The target is a methyltransferase small domain-containing protein from Cyanobacteriota.

Target sequence: MKELLSASPVVGTDLTDLIVTPDPANVFVCPEESQFYSQCLELLVLKRCHPGATVVEFGCGEGSPVINALLRSPFSGTIHGYDLNASACDIAQSTITQYRLNQQYQIYNCSFFSFSHPQADYLIANPPYLPAEDNKIYMPLLHGGQDGAGITNQLLSLDYPQVLLMLSSYSNPVQTINLALAQGYDVVDFMVLPLQFGYYSSEPKVKNTILKLRQQQRAFCSPNIYLLAGVLFKKQAEENVNLSGELLRLITCL

Starting nanobody, numbered sequentially along the chain: QVQLVESGGGLVQAGGSLRLSCAASGNLIGVKGVGWYRQTPGSQRELVATIESGFVTPAGNTNYVDSVKGRFTISGDNAKNTVYLQMSSLKPEDTAVYYCNLKKAVSGSSGYEDYWGQGTQVTVSS

Computed backbone of the complex, before any changes:
């Protein structure tokens, strides 16, 4: 069975670990972002990883981006998805079982940021990246700190051998890329998608923060669009191509 | 499998301090929480302190039994997969075998599994 299901019904982000909220019944879905994350996972990780690769996922949500990638691409390893949202985890598990993916995708209802982080070949995440002064915004679960890069940079600091991160052009992407380079990563590949500002990124408090960051040359967008990048970081090695220059030119072009 | 190795126990005078360490190794996927329990002969294991996972400060994720509040502090070092119990103002009633505990989430469930270390003896003399 190779049929793709419809996009996730309600999850706009996969990330809930800033606030434990077992049932905020209204989970907002961004189908374009979820589909792009799924494509980045397929093309940047699943199609190039070694047999039996282990993957950990920060913020698996209801799981549709990963499930859809697994339905499109063979994968002999295991993805371990973490999410604080019990309802989302239940939905993910039901879908995983329906498509007989229990060997490939295992869901854990617990915080990713714990006492210990397991060894894995890859870390993957579409972290919260909305910049705001505090979490008093329409959707606190999407808050990425004052510049939007707080969770992203924390995940990068865990120092996994390869890391797939979704980076927003309006959330201080230059600092994240420079931190990765300084920490000993190359940018070995990436994909970029222009997106319109959505309901949560258009909230006046969030948009005003983005505009402040833009004045500081820490956010890059036009009035109507920004760029989302799926970026594969890999620990530096002589044989790697490093595309950080290309990524920086593209993600800062607006 | 998970292995837990405690260290740092020993003999100390009342009013003194000790720091217990617990190094975790093996399959650490799905760690939900870690903590310290203690047991005296003939008694059940007693919770001493736990640190549950979360993206909040350690104080926001910690829990202590009343008899150790203000005297014991649990903390973690994620880079070393190690949890610590800093014990201060020790009393003779703190004498026990201290066990490290790790709880792992069960994939596809809200449940968890417990893992235990072998224990380290703490003896507080008068």
């Amino acid at each position: 069975m190779k049929e793709l299901l419809s996009a996730s019904p309600v999850v706009g982000t996969d990330l809930t670990d800033l606030i434990v909220t077992p049932d905020p019944a209204n989970v907002f879905v961004c189908p374009e972002e979820s589909q792009f994350y799924s494509q980045c996972l397929e093309l940047l990780v699943l199609k190039r990883c070694h047999p039996g690769a282990t993957v950990v996922e920060f913020g698996c949500g209801e799981g549709s981006p990963v499930i859809n990638a697994l339905l499109r691409s063979p994968f002999s390893g295991t993805i371990h998805g973490y999410d604080l949202n019990a309802s989302a985890c239940d939905i993910a598990q039901s879908t995983i079982t329906q498509y007989r993916l229990n060997q490939q995708y295992q869901i854990y209802n617990c915080s990713f940021f714990s006492f210990s982080h397991p060894q894995a070949d890859y870390l993957i995440a579409n972290p919260p990246y909305l910049p705001a002064e505090d979490n008093k915004i329409y959707m606190p679960l999407l808050h990425g700190g004052q510049d939007g890069a707080g969770i992203t940079n924390q995940l990068l600091s865990l120092d996994y051998p390869q890391v797939l991160l979704m980076l927003s052009s309006y959330s201080n992407p230059v600092q994240t890329i420079n931190l990765a380079l300084a920490q000993g990563y190359d940018v070995v590949d990436f994909m970029v998608l222009p997106l319109q500002f959505g309901y949560y990124s258009s909230e006046p408090k969030v948009k005003n923060t983005i505009l402040k960051l833009r004045q500081q040359q820490r956010a890059f967008c036009s009035p109507n669009i920004y760029l989302l990048a799926g970026v594969l970081f890999k620990k530096q090695a002589e044989e790697n191509v490093n595309l950080s220059g290309e990524l920086l030119r593209l993600i800062t072009c607006l | 499998q998970v292995q837990l190795v405690e260290s740092g126990g020993g003999l100390v005078q009342a009013g003194g301090s000790l720091r217990l360490s617990c190094a975790a190794s093996g399959n650490l996927i799905g760690v939900k929480g870690v903590g310290w329990y203690r047991q005296t002969p003939g008694s059940q294991r007693e919770l001493v302190a736990t640190i549950e996972s979360g993206f909040v400060t350690p104080a926001g994720n910690t829990n202590y039994v009343d008899s150790v509040k203000g005297r014991f502090t649990i903390s973690g070092d994620n880079a070393k997969n190690t949890v610590y119990l800093q014990m201060s103002s020790l009393k003779p009633e703190d004498t026990a075998v201290y066990y490290c505990n790790l709880k792992k989430a069960v994939s596809g469930s809200s449940g968890y599994e417990d893992y235990w270390g072998q224990g380290t003896q703490v003896t507080v003399s008068s």

All structures and outcomes here were computed, and none was measured in an experiment.

The mutant S53Y/F55Y/G108N was predicted to weaken binding relative to the starting design, which remained the parent. In CDR2, F55 had rested against target L18, F113 and I151, whereas the more polar tyrosine lay on target L84 in a shifted pose. Y53 added contact with target F115, and N108 in CDR3 kept its backbone hydrogen bond with target I107. However, the binder's G30 and S107 lost their bonds to target Y82 and I107, respectively.

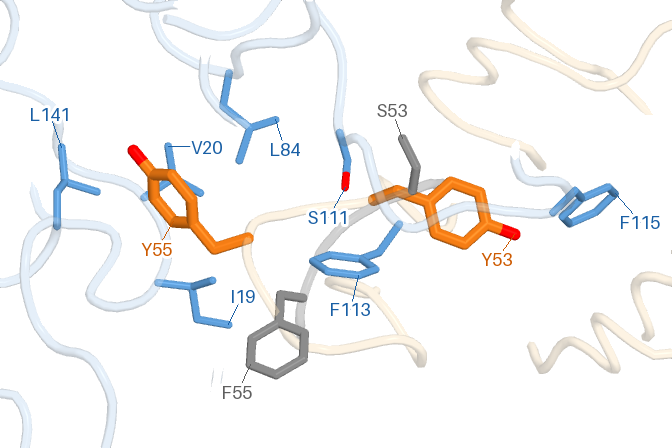
F55Y and S53Y near target L84, F113 and F115, with old side chains gray, new ones orange and target residues blue. Each close-up shows one of several predicted models, with close polar atoms joined by dashes; the text goes by what most predictions agree on, which may be fewer bonds.

With L28F/G54N/T57N, computed binding went up, and this mutant became the parent. In CDR1, L28 had only grazed the target, while the larger F28 ring settled against target S116. In CDR2, N54 gave up the glycine's backbone bond to target S111, and position 57 made no lasting contact before or after. The binder's V31 gained a backbone bond to target S114. Better contact with this target loop may explain the gain, though no single mutation was isolated.

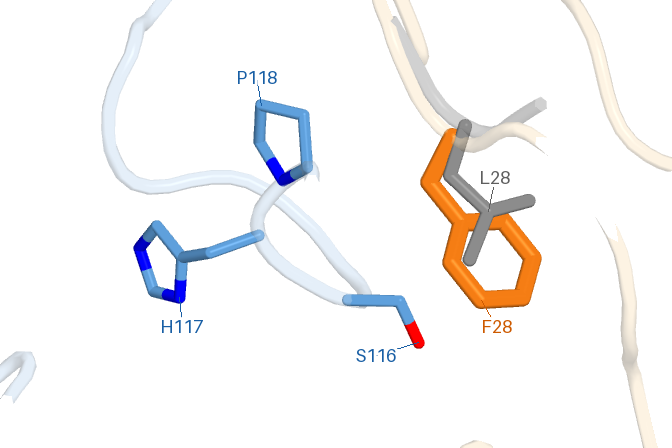
L28F beside target S116, H117 and P118.

F28T/S53L/S109T was predicted to be harmless but no improvement, so the parent was kept. The pose moved, and T28 lay against target F115 while hydrogen bonding to target S116 through both backbone and hydroxyl. L53 contacted target S114 and F115, and T109 in CDR3 hardly reached the target. The binder's K32 gained bonds to target N109, but G30 lost its bond to target Y82 and I29 left target H80 and Y108. These gains and losses may have cancelled.

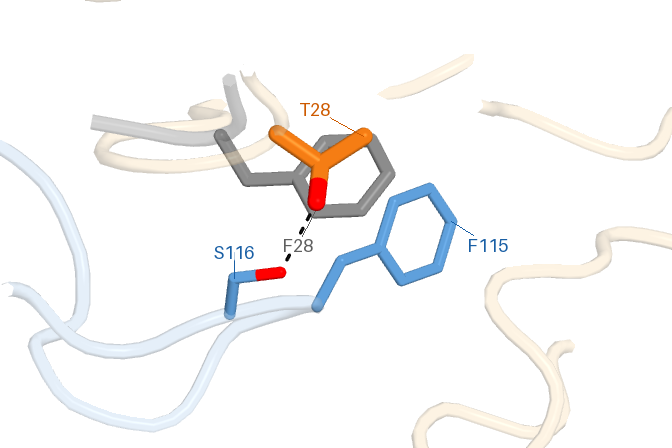
F28T near target F115 and S116, with the old binder superimposed on the new pose.

F28T/N54G/F55Y was expected to reduce affinity and was not kept. This time T28 only brushed target residues 116–118, so threonine alone did not guarantee the hydrogen bonds. Y55 lost the phenylalanine's contacts with target L84 and L141, G54 made only faint contact, and the binder's V31 no longer bonded to target S114. The shifted pose seemed to offer little in return.

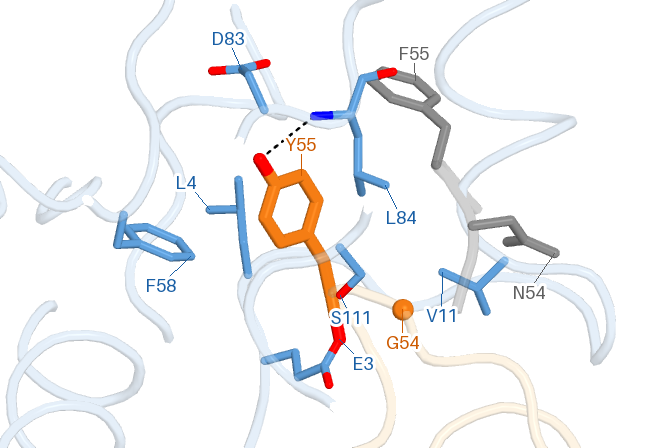
F55Y and N54G near target V11, L84 and S111, with the old binder superimposed on the new pose.

Computed binding went down with S53L/N54G/S107A, and the parent stood. L53 gained a backbone bond to target S111 and contact with target S114 and F115. In CDR3, A107 still lay on target Y108 but lacked the hydroxyl that had bonded to the backbone of target I107. As in the previous mutant carrying N54G, the binder's V31 lost its bond to target S114. Although N54 scarcely touched the target, it may have supported a favorable loop arrangement.

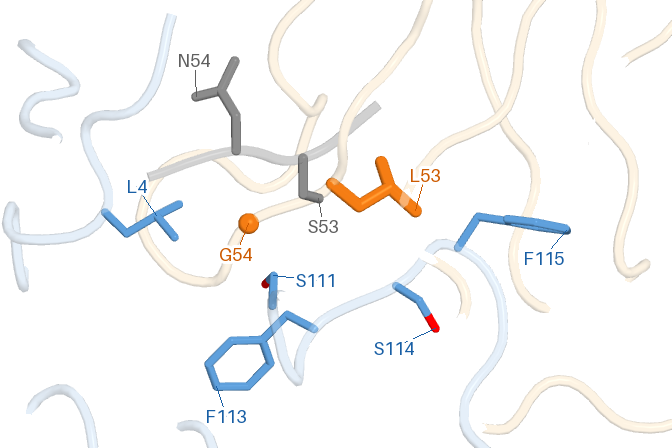
S53L and N54G near target S111, F113, S114 and F115.

The CDR3 mutant V106F/G108N/S109E was predicted to be harmful and was dropped. N108 kept the glycine's backbone bond with target I107 and added bonds to target Q93, Y105 and I107, while its neighbor S107 lost one to target I107. F106 and E109 stayed at the fringe of the interface. The contacts did not readily explain the result, since the mutant gained hydrogen bonds overall.

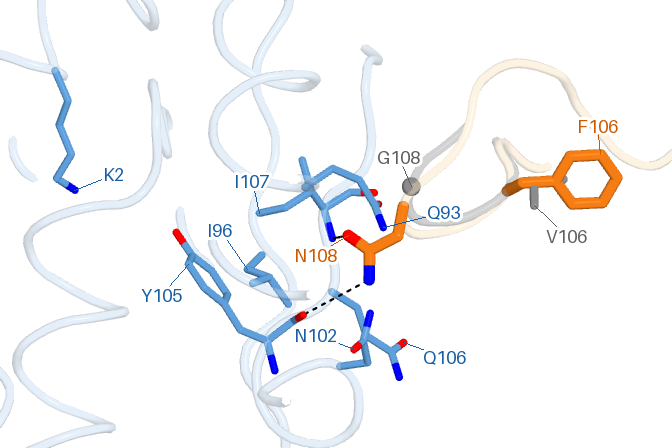
G108N and V106F near target Q93, Y105, Q106 and I107.

G30Y/P58L/G108Q was predicted to weaken binding greatly, leaving the parent in place. No reliable pose emerged. All three replaced residues had bonded through their backbones: G30 to target Y82, P58 in CDR2 to target S111, and G108 to target I107. Glycine and proline both strongly influence backbone shape, so replacing them may have disturbed the loops.

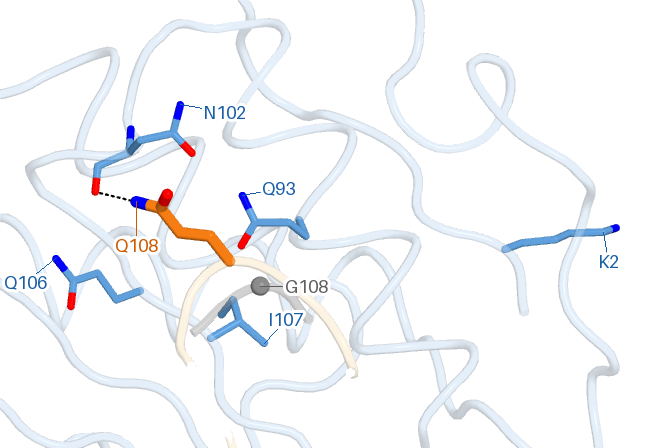
G108Q near target Q93, Q106 and I107.

F28T/G30N/V56D was expected to enhance affinity and became the new parent. In a shifted pose, T28 again lay on target F115 and bonded to target S116 through backbone and hydroxyl, and the binder's K32 again bonded to target N109. G30 had offered only a backbone bond to target Y82, whereas N30 both bonded to that tyrosine and packed against it and target Y108. Position 56 in CDR2 stayed clear of the target, and the binder's V31 lost its bond to target S114.

F28T/S53L/S109T had made similar contacts at binder positions 28 and 32 but had lost the bond to target Y82. N30 may have let CDR1 hold both sites at once, although a contribution from V56D could not be excluded.

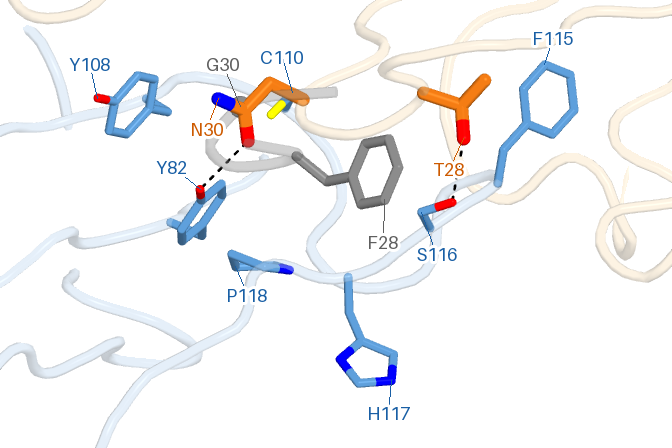
G30N and F28T near target Y82, Y108, F115 and S116.

For I29F/V34M/S107A, computed binding went down and the parent was retained. In CDR1, F29 still lay against target H117 and P118 but exchanged packing on target S116 for a backbone bond. M34 and A107 kept their predecessors' contacts with target F115 and Y108, respectively. So little changed that the contacts gave no clear cause.

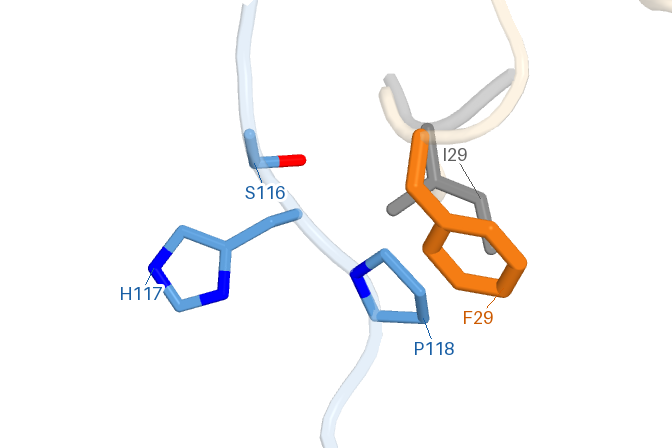
I29F beside target S116, H117 and P118.

T28R/I29M/L102R was predicted to be very harmful and was discarded. R28 lost the threonine's bonds to target S116, and M29 no longer packed along target residues 116–118. R102 in CDR3, like the leucine before it, only skimmed target F115, while the binder's A24 and F55 lost their packing on that ring. Long, flexible side chains probably fitted this loop poorly, and two added positive charges near an aromatic anchor may also have been costly.

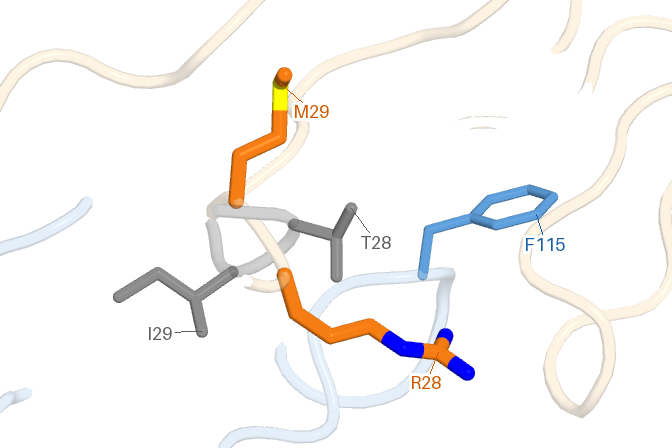
T28R and I29M near target F115, with the old binder superimposed on the new pose.

A large drop in computed binding followed K32Y/F55Y/S110L, which was not carried forward. The mutant had no dependable pose to inspect. In the parent, K32 in CDR1 bonded to both the backbone and side chain of target N109, which a rigid tyrosine would be unlikely to reproduce. F55 had rested on target F115, and S110 in CDR3 had lain loosely near target D90 and N109.

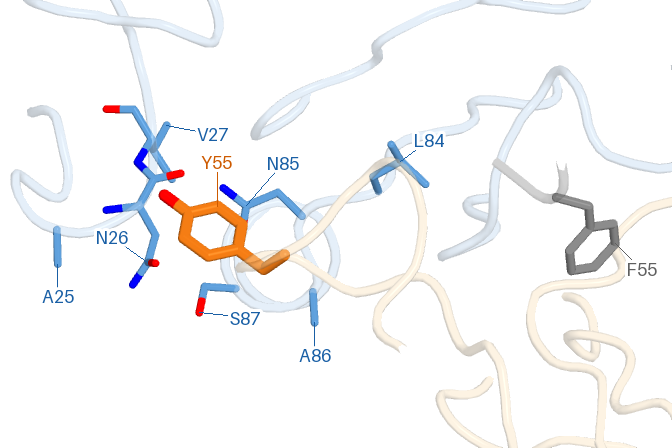
F55Y near target L84, N85 and A86, with the mutant superimposed on the parent's pose.

T28H/N30D/F55I was expected to reduce affinity, so the parent stayed. H28 moved onto target P118 and lost the bonds to target S116. D30 preserved the asparagine's bond to target Y82 and its packing on both target tyrosines, though it added a charge beside them. I55 left target F115 for target L84, N85 and L141. The looser hold on target F115 and S116 was a plausible cause.

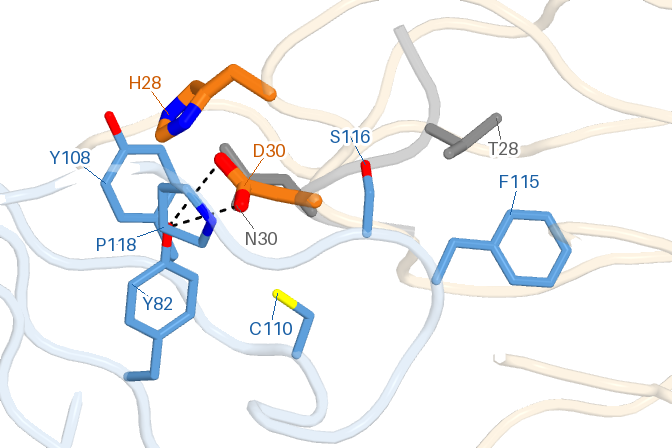
N30D and T28H near target Y82, Y108, F115, S116 and P118.

V31M/G108D/S110T was predicted to weaken binding sharply and was set aside. D108 touched target Q93 but lacked the glycine's backbone bond with target I107, and T110 remained peripheral. In CDR1, M31 pressed onto target F115, while V34 lost contact with that ring and T28 lost its backbone bond with target S116. The methionine may have crowded a site that was already filled.

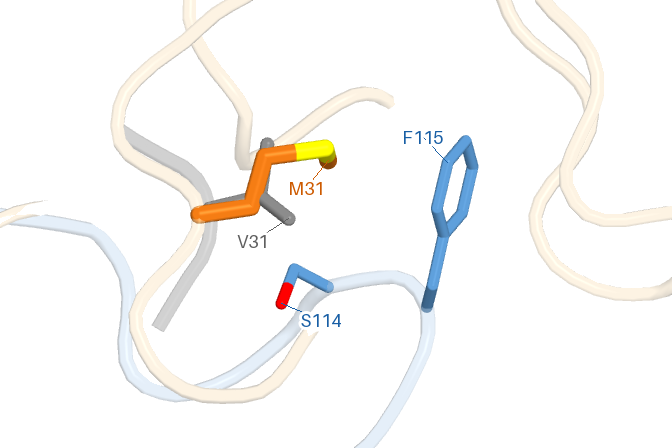
V31M near target S114 and F115, with the old binder superimposed on the new pose.

Computed binding fell with N30L/S53F/F55L, and the parent was unchanged. L30 covered target Y82, Y108 and C110 but could not form the asparagine's hydrogen bond to target Y82. F53 gained contact with target S111 and S114, whereas L55 left target F115, much as I55 had. The binder's A105 also came off target Y108. The extra hydrophobic surface apparently did not make up for these losses.

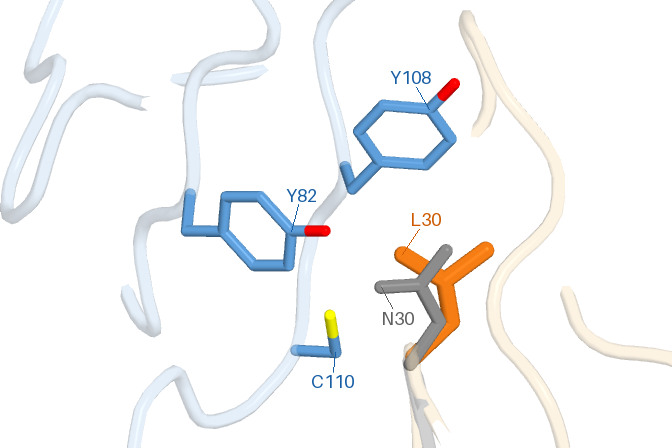
N30L beside target Y82, Y108 and C110.

T28L/G33A/F55Y was predicted to be harmful and did not replace the parent. L28 kept the packing on target F115 and the backbone bond with target S116, but had no hydroxyl for the side-chain bond. Position 33 in CDR1 remained out of contact, and Y55 had no stable partner. Framework residues A24 and V83 lost their packing on target F115, and framework N78 lost its bond to target F113, suggesting a looser fit around this loop.

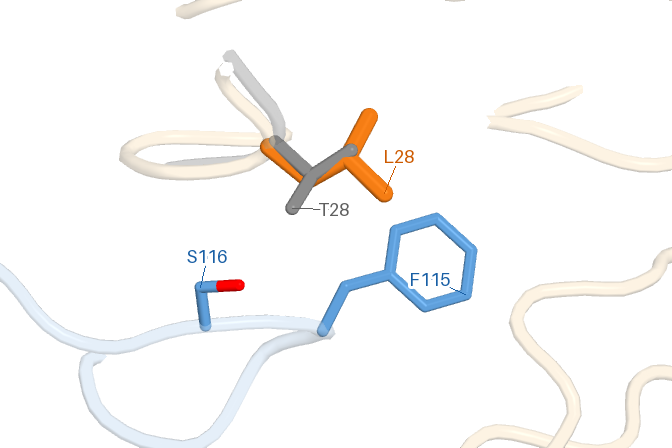
T28L beside target F115 and S116.

T28I/G108P/S110E was expected to reduce affinity greatly and was rejected. The pose shifted, and I28, though branched like threonine, lost both bonds to target S116. P108 touched target Q93 but lost the backbone bond with target I107, consistent with proline having no amide hydrogen to donate. E110 placed a negative charge close to target D90, where repulsion was likely.

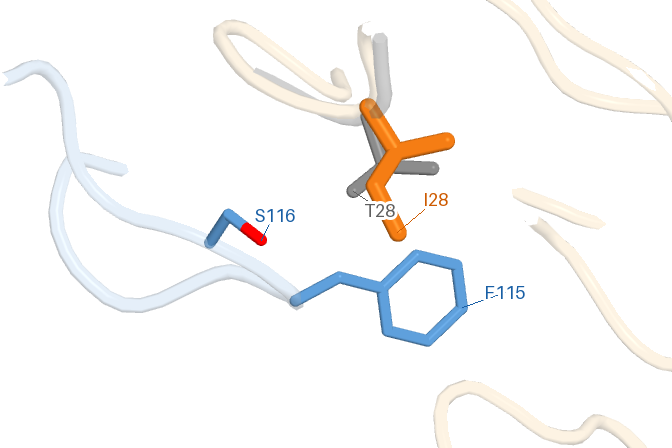
T28I beside target F115 and S116.

With F55Y/S107I/S110D, computed binding went down steeply, and the parent was kept. No trustworthy pose was found. The mutations altered the residues that had rested on target F115 and Y108, and D110 may have repelled target D90. Neutral replacements at binder position 110 had also accompanied large losses, however, so charge need not have been the cause.

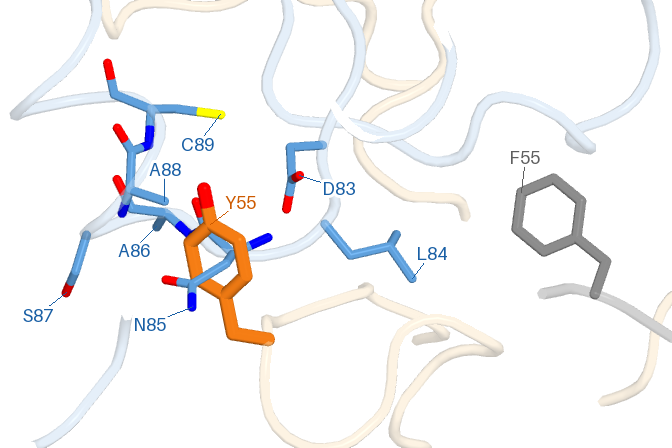
F55Y near target D83, L84 and N85, with the mutant superimposed on the parent's pose.

The best design was the parent produced by F28T/G30N/V56D, carrying L28T/G30N/G54N/V56D/T57N relative to the start. It was predicted to bind far more strongly than the starting nanobody, with moderate confidence in the modelled interface.

Final sequence: QVQLVESGGGLVQAGGSLRLSCAASGNTINVKGVGWYRQTPGSQRELVATIESNFDNPAGNTNYVDSVKGRFTISGDNAKNTVYLQMSSLKPEDTAVYYCNLKKAVSGSSGYEDYWGQGTQVTVSS

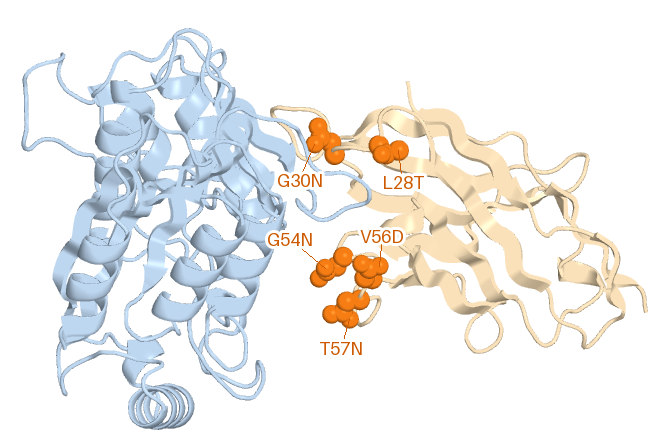
The final complex, with the target pale blue, the binder pale orange and side chains that differ from the start as orange spheres.

Overall, the predictions favored a binder that surrounded target F115 and made hydrogen bonds to the neighboring loop and strands. The binder's A24, T28, V34, F55, N81 and V83 enclosed that ring with mostly compact or nonpolar side chains, while N78 bonded to the backbone of target F113. CDR1 did best with a small hydroxyl-bearing residue at 28 for target S116, isoleucine at 29 along target H117 and P118, an amide at 30 for target Y82 and Y108, and lysine at 32 for target N109. In CDR3, the small A105 and S107 lay on target Y108, and G108 paired with the backbone of target I107.

The predictions disfavored replacing the binder's F55, even with tyrosine, or its G108 or S110. They also went against exchanging T28 for a larger residue once N30 was present, returning position 54 to glycine, and placing acidic side chains near target D90. Since mutations always came in groups, these preferences were inferred from recurring patterns rather than isolated effects.